The target is an HPt domain-containing protein from Alphaproteobacteria.

Target sequence: MSVVRRFYPEVSLRDLIGEPGGIKIGAALEQASANIEMMRDDGMAAIDAKIAKLQSLTANDNLDDLASCYPISDEIFAEAGAFGLTEVSRVAHSLCSLLSAESLLLVPRQAVRVHLEAMVALRSAAISNSPALRTAVLAELTRLSARFAT

Starting minibinder sequence: SEEDLIDLKPLLLEGFEDEFDVGAEAIMKDGKPIARVRPKKKMIQFIRSRAKFQLKIFFPGTEITDDNVEIIS

Folding the sequences together gives this model.
């Protein structure tokens, strides 16, 4: 039988030390927050580099290059949310789904292009700073993607 | 035995709240951090990479691989 303990992220160190079972969960949460802040600049730069790599791999009609986009988009999906780039993560997930087609010959190249344009737009200063504009980019991507599915 | 539990659900679900249906947690098992996740079947492939990244944030310096993620039904 396991015992579940609950700790609030902003509980003081004094409170954590005083509890049965020790400091492990509270210290882990505080350390995670510190790790995110230390990683932020490098993490954001890595995401931007991955978006740029996707653009390079889709600049031609090479199917091997297109196949290489899947793991890169999966990394963007995995990483972007940690830095508050929720919409970028959603676009990356949608691109992974698109690239999971039974044959890459069936993947509309224009659909791939609009996904990458959405990622770039979401990273621009004007759009990234406006929740309304980020929502509008996702809505437009959904609308365009539905057209390519027909 | 004592198990540390970290609720991963808010972090894993951010932006995908409608696609996940059950819990997600990080525990210590035999000295290794394990992310235990119960996603909808179609999300299993995608959730592994996200869970691994969350573990890397919580446990920097620890090697995190697919063996650190347990999919539960």
């Amino acid at each position: 039988m396991s015992v579940v303990r609950r700790f609030y992220p902003e509980v003081s160190l004094r409170d954590l030390i005083g509890e049965p079972g020790g400091i492990k969960i509270g210290a882990a949460l505080e350390q995670a927050s510190a790790n995110i802040e230390m990683m932020r600049d490098d993490g954001m730069a890595a995401i931007d580099a991955k978006i740029a790599k996707l653009q390079s791999l889709t600049a031609n009609d090479n199917l091997d290059d297109l196949a290489s986009c899947y793991p890169i988009s999966d990394e963007i999906f995995a990483e972007a949310g940690a830095f508050g780039l929720t919409e970028v993560s959603r676009v990356a997930h949608s691109l992974c789904s698109l690239l999971s087609a039974e044959s890459l010959l069936l993947v509309p190249r224009q659909a791939v292009r609009v996904h990458l344009e959405a990622m770039v737009a979401l990273r621009s200063a004007a759009i990234s700073n406006s929740p309304a504009l980020r929502t509008a980019v996702l809505a437009e991507l959904t609308r365009l993607s539905a057209r390519f599915a027909t | 035995s004592e198990e540390d539990l970290i609720d991963l659900k808010p972090l894993l679900l951010e932006g995908f709240e409608d696609e996940f249906d059950v819990g997600a947690e990080a525990i210590m098992k035999d000295g290794k951090p394990i992310a235990r996740v119960r996603p909808k079947k179609k999300m299993i492939q995608f959730i592994r990479s996200r869970a691994k990244f969350q573990l890397k944030i919580f446990f920097p310096g620890t090697e995190i691989t697919d063996d650190n993620v347990e999919i539960i039904s």

All structures and binding effects described here were computed, and none was measured.

## Step 1: Ser49Pro

Ser49Pro lowered predicted affinity relative to the starting design, the incumbent at this stage. Ser49, in the binder's second helix, had formed a hydrogen bond with target Asp74, and the variant could not be placed reliably on the target. Proline cannot donate that bond and may also have strained the helix.

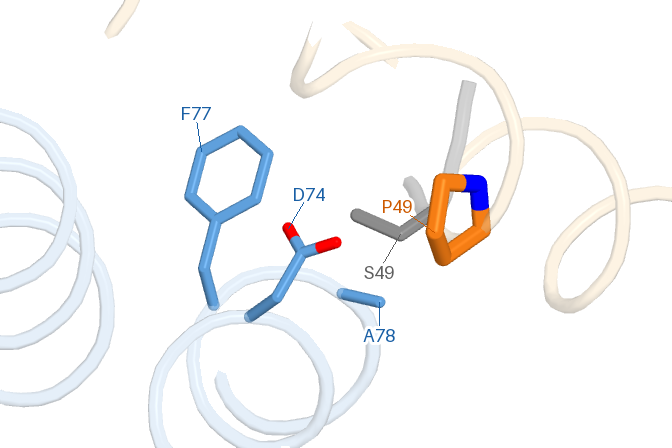
Ser49Pro near target Asp74, Phe77 and Ala78, with the old side chain in gray, the new one in orange and target residues in blue. In every panel, a dashed line is a polar contact in that particular model; the description keeps to bonds found in a majority of the models.

## Step 2: Ser49Asp

Ser49Asp was inferior to the incumbent by the score. Its binding mode was uncertain, but exchanging a hydrogen-bond donor for a carboxylate beside target Asp74 would be expected to turn an attraction into a repulsion.

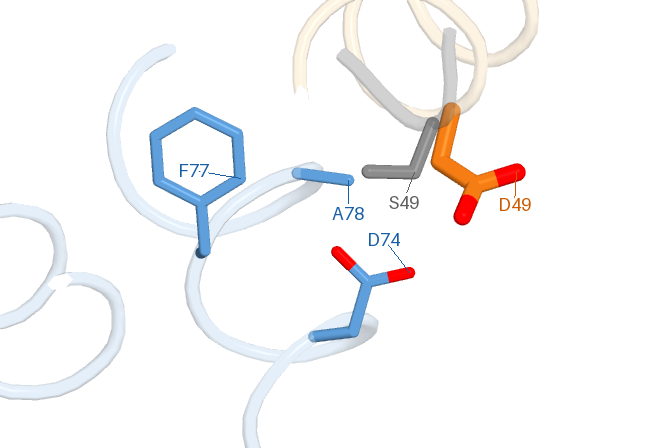
Ser49Asp with target Asp74, Phe77 and Ala78.

## Step 3: Gln45Asn

With Gln45Asn, predicted affinity was essentially unchanged, and the incumbent stayed. The binder shifted on the target, but both amides at this loop position only grazed target Tyr70, so shortening the side chain apparently cost little.

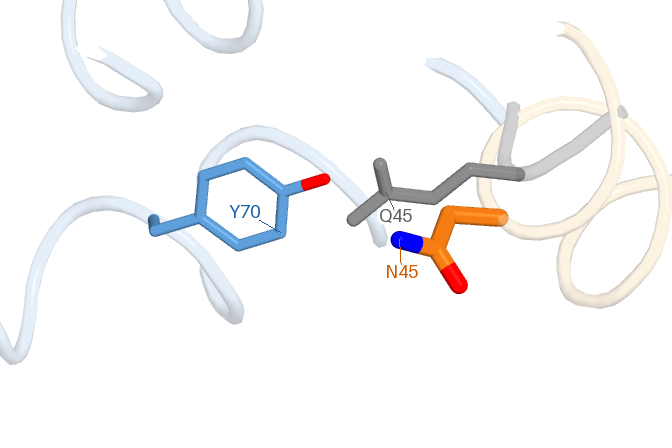
Gln45Asn beside target Tyr70.

## Step 4: Leu11Phe

Leu11Phe gave much higher predicted affinity and became the incumbent. Leu11, in the binder's first helix, had made no consistent contact, whereas the phenylalanine lay against target Arg6 and Leu29. Its larger, flat side chain probably bridged a gap that leucine left open.

The binder also repositioned. Its Ile6 gained contact with target Leu29, Phe20 with His93 and Met28 with Ile25, while its Met43 left His93. The benefit may therefore have extended beyond the new ring.

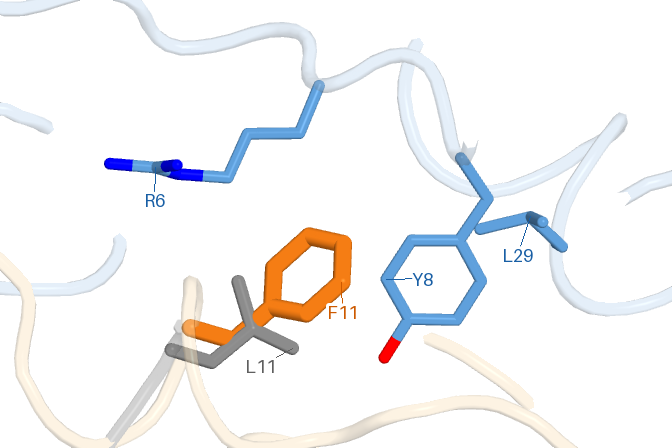
Leu11Phe with target Arg6, Tyr8 and Leu29.

## Step 5: Phe16Tyr

Predicted affinity fell sharply with Phe16Tyr. Both rings at this binder loop position packed against target Phe77, Arg90 and His93, and tyrosine added a hydrogen bond to the Arg90 backbone. However, the pose moved, and the binder lost both the salt bridge from Glu19 to target Arg90 and the contact of Phe20 with target His93. Accommodating the hydroxyl seems to have cost more than its bond returned.

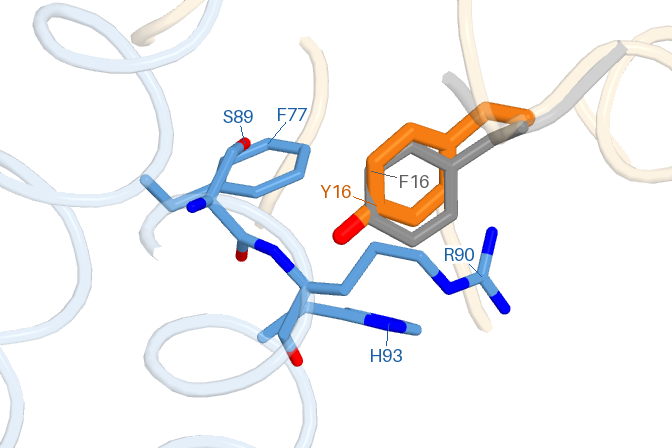
Phe16Tyr among target Phe77, Ser89, Arg90 and His93.

## Step 6: Ala26Trp, Phe53Asn and Ile57Tyr

Together, Ala26Trp, Phe53Asn and Ile57Tyr were far inferior by the score, and no dependable complex emerged. Ala26, in the binder's first strand, had only brushed target Ile25. In the second helix, Phe53 had covered target Ala78, Glu79, Ala82 and Phe83, while Ile57 had packed against Ala32, Ile36 and Met39 and made a backbone hydrogen bond with Asn35. Lost hydrophobic packing at 53 or crowding at 26 or 57 could each explain the result.

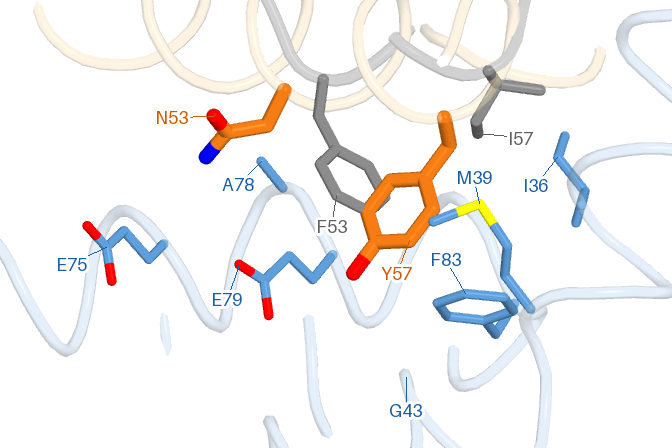
Ile57Tyr and Phe53Asn near target Ile36, Met39, Ala78, Glu79 and Phe83.

## Step 7: Asp4Glu

Asp4Glu resulted in lower predicted affinity. Asp4, in the binder's N-terminal loop, had rested against target Ile25, but glutamate found no stable partner. As the pose changed, binder Ile6 lost target Leu29 and binder Phe59 lost Ile25. The charge was the same, so the extra length probably disturbed the local fit.

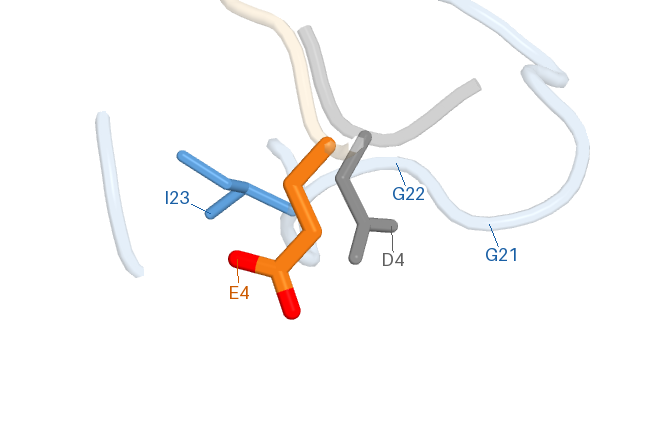
Asp4Glu near target Gly21, Gly22 and Ile23, with the old binder laid onto the new pose.

## Step 8: Leu5Val, Asp7Glu and Phe11Asn

The combination of Leu5Val, Asp7Glu and Phe11Asn had much lower predicted affinity. In the binder's N-terminal loop, Leu5 had been in marginal contact with target Ile25, and Asp7 had no regular partner. Phe11 had packed against target Arg6 and Leu29. Losing that ring is a plausible cause, given step 4, but the replacements were not separated and the variant's placement was unresolved.

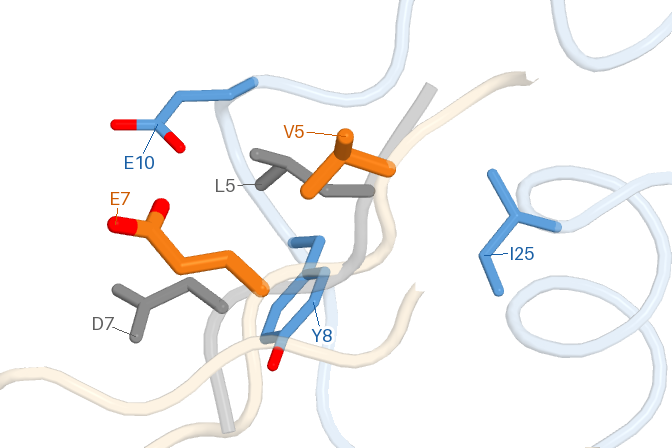
Leu5Val and Asp7Glu near target Tyr8, Glu10 and Ile25, with the variant laid onto the earlier design's pose.

## Step 9: Glu14His

By the score, Glu14His was inferior to the incumbent. Glu14, in a binder loop, had formed a salt bridge with target Arg6. Histidine instead packed against target Gly81 and hydrogen-bonded to Thr86, while binder Phe20 lost contact with target His93. The new interactions apparently did not make up for losing these, including the charge pair.

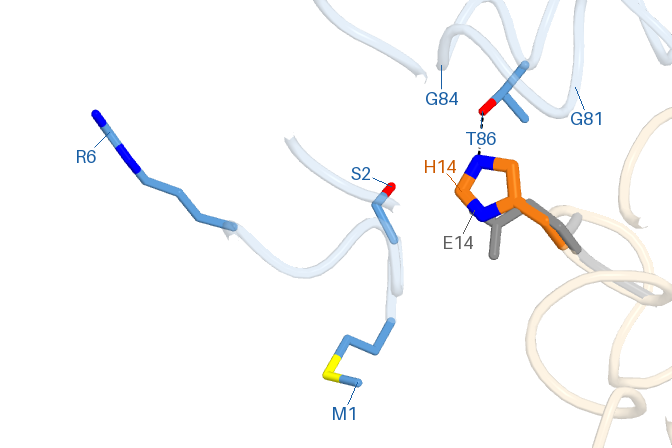
Glu14His with target Arg6, Gly81 and Thr86.

## Step 10: Lys9Glu, Pro10Ile and Gln45Phe

Making Lys9Glu, Pro10Ile and Gln45Phe at once greatly lowered predicted affinity and left the docking uncertain. In the binder's first helix, Lys9 had no lasting contact, and Pro10 had skimmed target Arg6 and Tyr8. Binder Gln45 had lightly touched target Tyr70 and Asp74. Such sparse contacts do not explain the loss or single out a replacement.

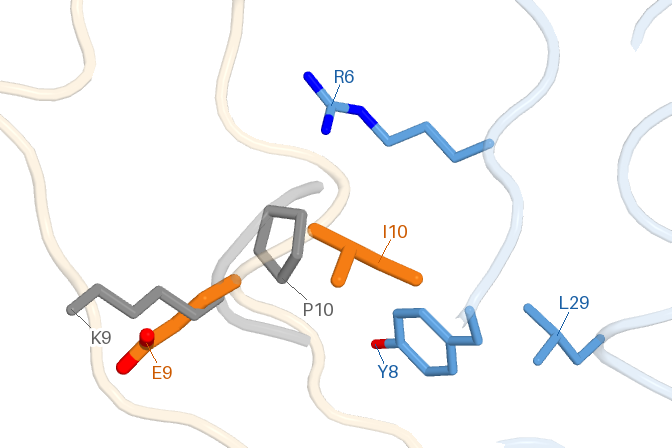
Pro10Ile and Lys9Glu near target Arg6, Tyr8 and Leu29, with the variant laid onto the earlier design's pose.

## Step 11: Ala26Lys

Ala26Lys was far inferior by the score. The alanine had sat just within reach of target Ile25, and the lysine variant had no well-defined pose. A long, charged side chain may fit poorly beside that hydrophobic residue or disturb the binder's own packing. Lack of room would also be consistent with the tryptophan in step 6.

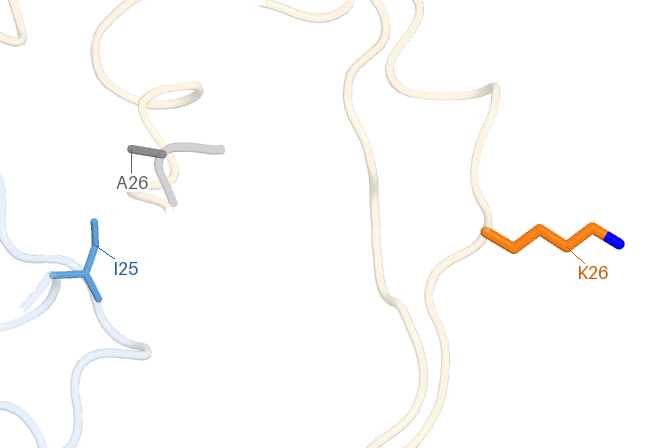
Ala26Lys beside target Ile25, with the variant laid onto the earlier design's pose.

## Step 12: Arg50Tyr

Predicted affinity was much lower after Arg50Tyr. From the binder's second helix, Arg50 had lain along target Phe77 and Ala78 and hydrogen-bonded to Ser89. The variant yielded no trustworthy arrangement. A rigid ring probably could not reproduce arginine's combination of a flexible packing surface and a far-reaching polar tip.

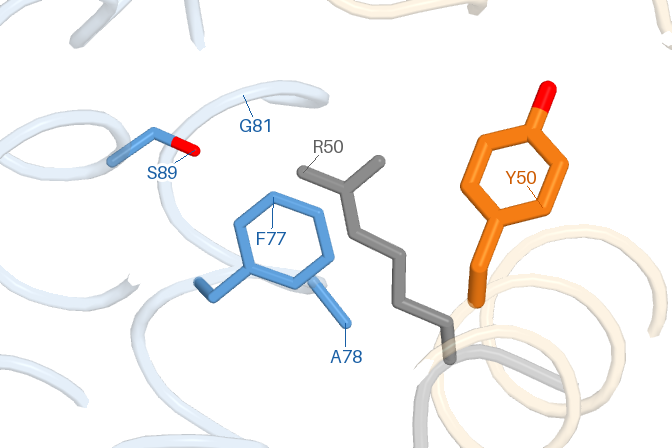
Arg50Tyr with target Phe77, Ala78, Gly81 and Ser89.

## Step 13: Gln54Trp

Gln54Trp was superior by the score and became the incumbent. Gln54, also in the second helix, had scarcely reached target Ala82, whereas tryptophan packed against both Ala82 and Ile36. The broad indole probably covered hydrophobic surface that glutamine had left unused.

In the adjusted pose, binder Glu14 gained packing against target Gly81 and Thr86, and binder Ile44 against Phe77. The contacts that binder Ile6, Phe20 and Met28 had gained in step 4 were lost.

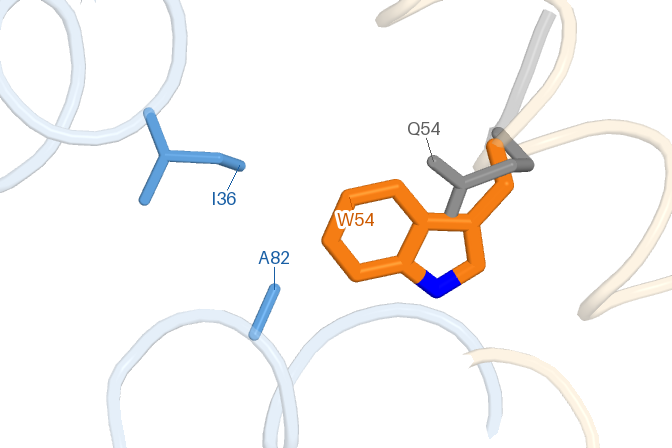
Gln54Trp with target Ile36 and Ala82.

## Step 14: Trp54Tyr

Trp54Tyr brought a steep drop in predicted affinity. Tyrosine kept target Ala82 but, like glutamine, missed Ile36. The binder moved, and although its Phe53 gained target Met39, its Glu14 lost both packing and a hydrogen bond with Thr86, and its Ile44 left Phe77. Spanning Ile36 and Ala82 seems to have required the larger ring system.

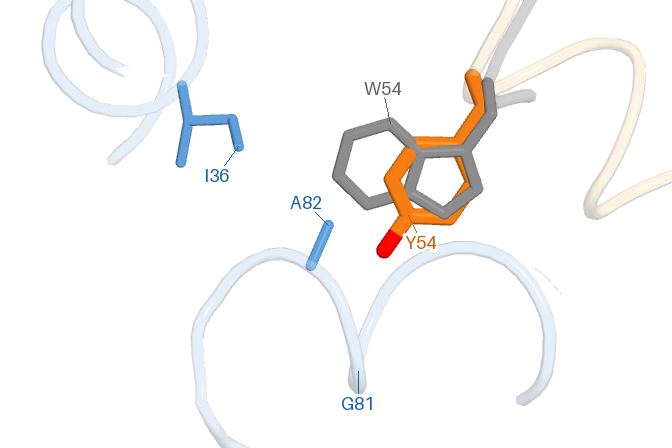
Trp54Tyr with target Ile36, Gly81 and Ala82.

## Step 15: Ile72Glu

Ile72Glu was about level with the incumbent by the score and was not carried forward. The pose shifted, but neither residue at this position in the binder's third strand engaged the target, which probably explains why so different a side chain mattered so little.

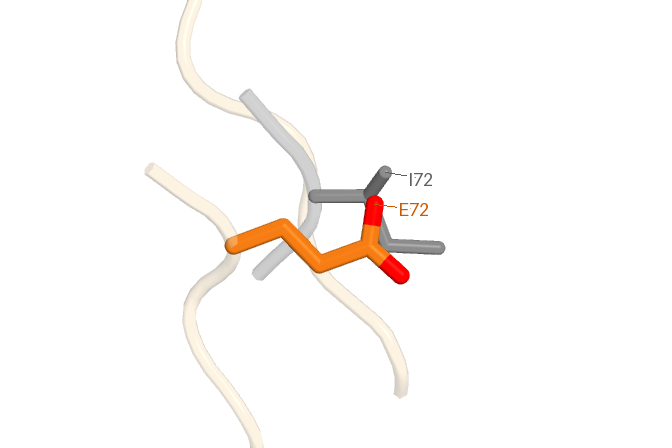
Ile72Glu, with no target residue close enough to be drawn.

## Step 16: Ile27Val, Ser49Asn and Asp66Glu

Ile27Val, Ser49Asn and Asp66Glu jointly gave higher predicted affinity, and all three entered the incumbent. Binder positions 27, in the first strand, and 66, in a loop, had no persistent target contact before or after. Asn49 kept serine's hydrogen bond to target Asp74 and added packing against it. Elsewhere, binder Phe20 regained target His93 and Phe53 gained Met39, while binder Gln45 lost a hydrogen bond to target Ser97.

Unlike proline or aspartate, asparagine offers Asp74 a neutral donor. That may have helped, but no variant isolated its contribution.

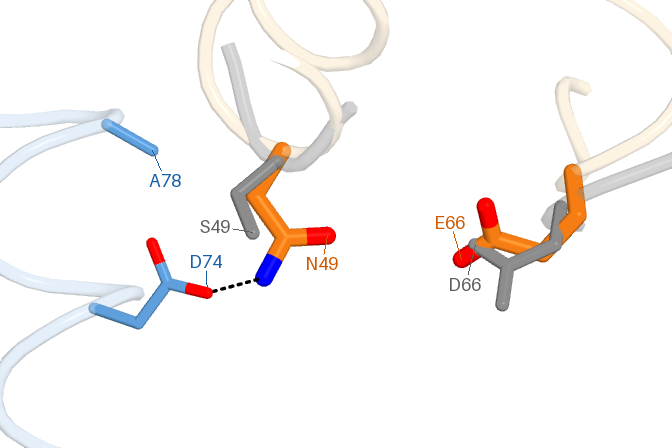
Ser49Asn and Asp66Glu, shown with target Asp74 and Ala78.

## Step 17: Ile6Ala

With Ile6Ala, predicted affinity was far lower. Ile6, in the binder's N-terminal loop, had packed against target Ile25, which alanine could hardly reach. The pose shifted, and binder Glu14 stopped packing against target Thr86. A methyl group was probably too small to support this part of the interface.

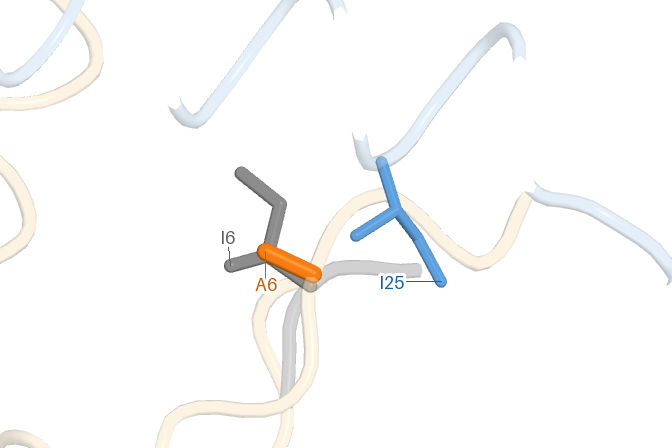
Ile6Ala beside target Ile25, with the old binder laid onto the new pose.

## Step 18: Glu14Asp

Glu14Asp proved far inferior by the score. In this incumbent, binder Glu14 had packed against target Gly81 and Thr86 and hydrogen-bonded to Thr86. Aspartate retained the charge but made only glancing contact with either. Taken with step 9, this suggests that the position needed both glutamate's reach and its carboxylate.

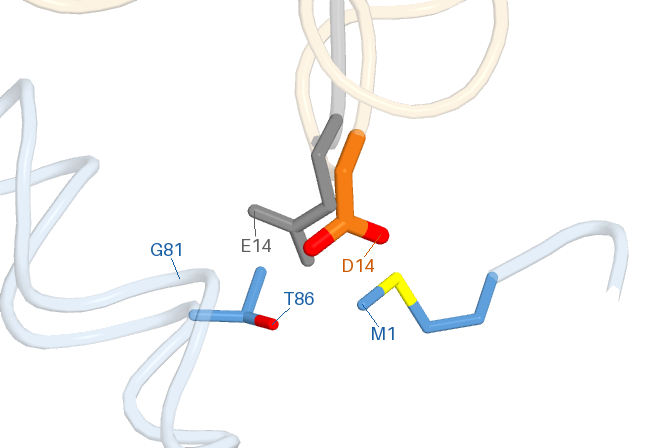
Glu14Asp with target Met1, Gly81 and Thr86.

## Step 19: Ile6Trp

Ile6Trp lowered predicted affinity substantially. Tryptophan still packed against target Ile25, but binder Glu14 lost its packing against target Thr86, as it had with alanine. The contacts only partly explain so large a loss, but the two variants suggest that the position called for a side chain of intermediate size.

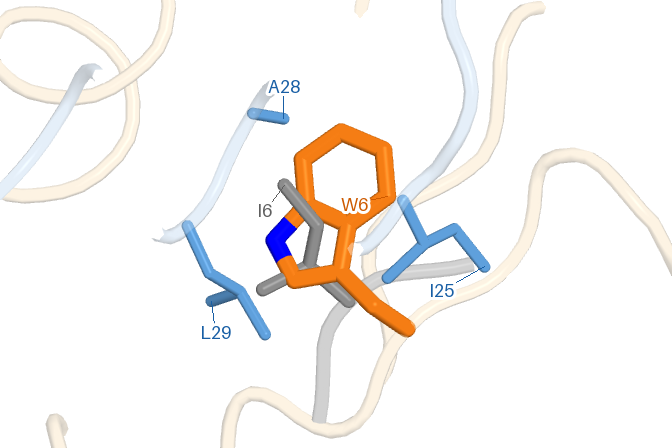
Ile6Trp with target Ile25, Ala28 and Leu29.

## Final design and what the predictions favor

The best design was the incumbent from step 16, carrying Leu11Phe, Ile27Val, Ser49Asn, Gln54Trp and Asp66Glu. Its predicted affinity was much higher than that of the starting design, and its interface was modelled with confidence.

Final minibinder sequence: SEEDLIDLKPFLLEGFEDEFDVGAEAVMKDGKPIARVRPKKKMIQFIRNRAKFWLKIFFPGTEITEDNVEIIS

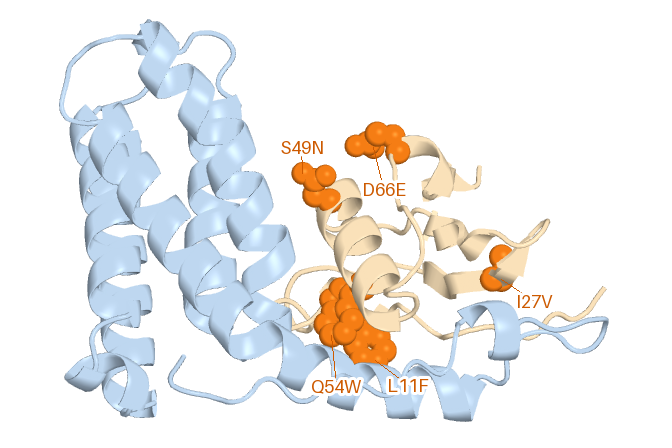
The whole final complex, with the target in pale blue, the binder in pale orange and the side chains that differ from the start as orange spheres.

The predictions favored broad hydrophobic coverage by the binder's second helix. Phe53 lay against target Met39, Glu79, Ala82 and Phe83, Trp54 spanned Ile36 and Ala82, and Ile57 and Phe58 covered the stretch from Ala28 to Met39. On the same helix, they favored a neutral donor at 49 for target Asp74, and arginine at 50 to pack against Phe77 and Ala78 and reach Ser89.

Binder loops supplied an aromatic cluster. Phe16, Phe20 and Phe46 surrounded target His93, with Phe16, Ile44 and Phe46 also meeting Phe77. Target Arg90 formed a salt bridge with binder Glu19 and a backbone hydrogen bond with Gly15. The models also preferred glutamate at binder position 14 for target Thr86, a medium-sized hydrophobic residue at 6 for Ile25, and phenylalanine at 11, although that ring was not among the final model's main contacts.

The predictions argued against proline or a negative charge facing target Asp74, a long or bulky residue at binder position 26, and tyrosine at 16, 50 or 54. Even conservative replacements, such as Asp4Glu and Glu14Asp, were disfavored where side-chain length appeared to set the fit.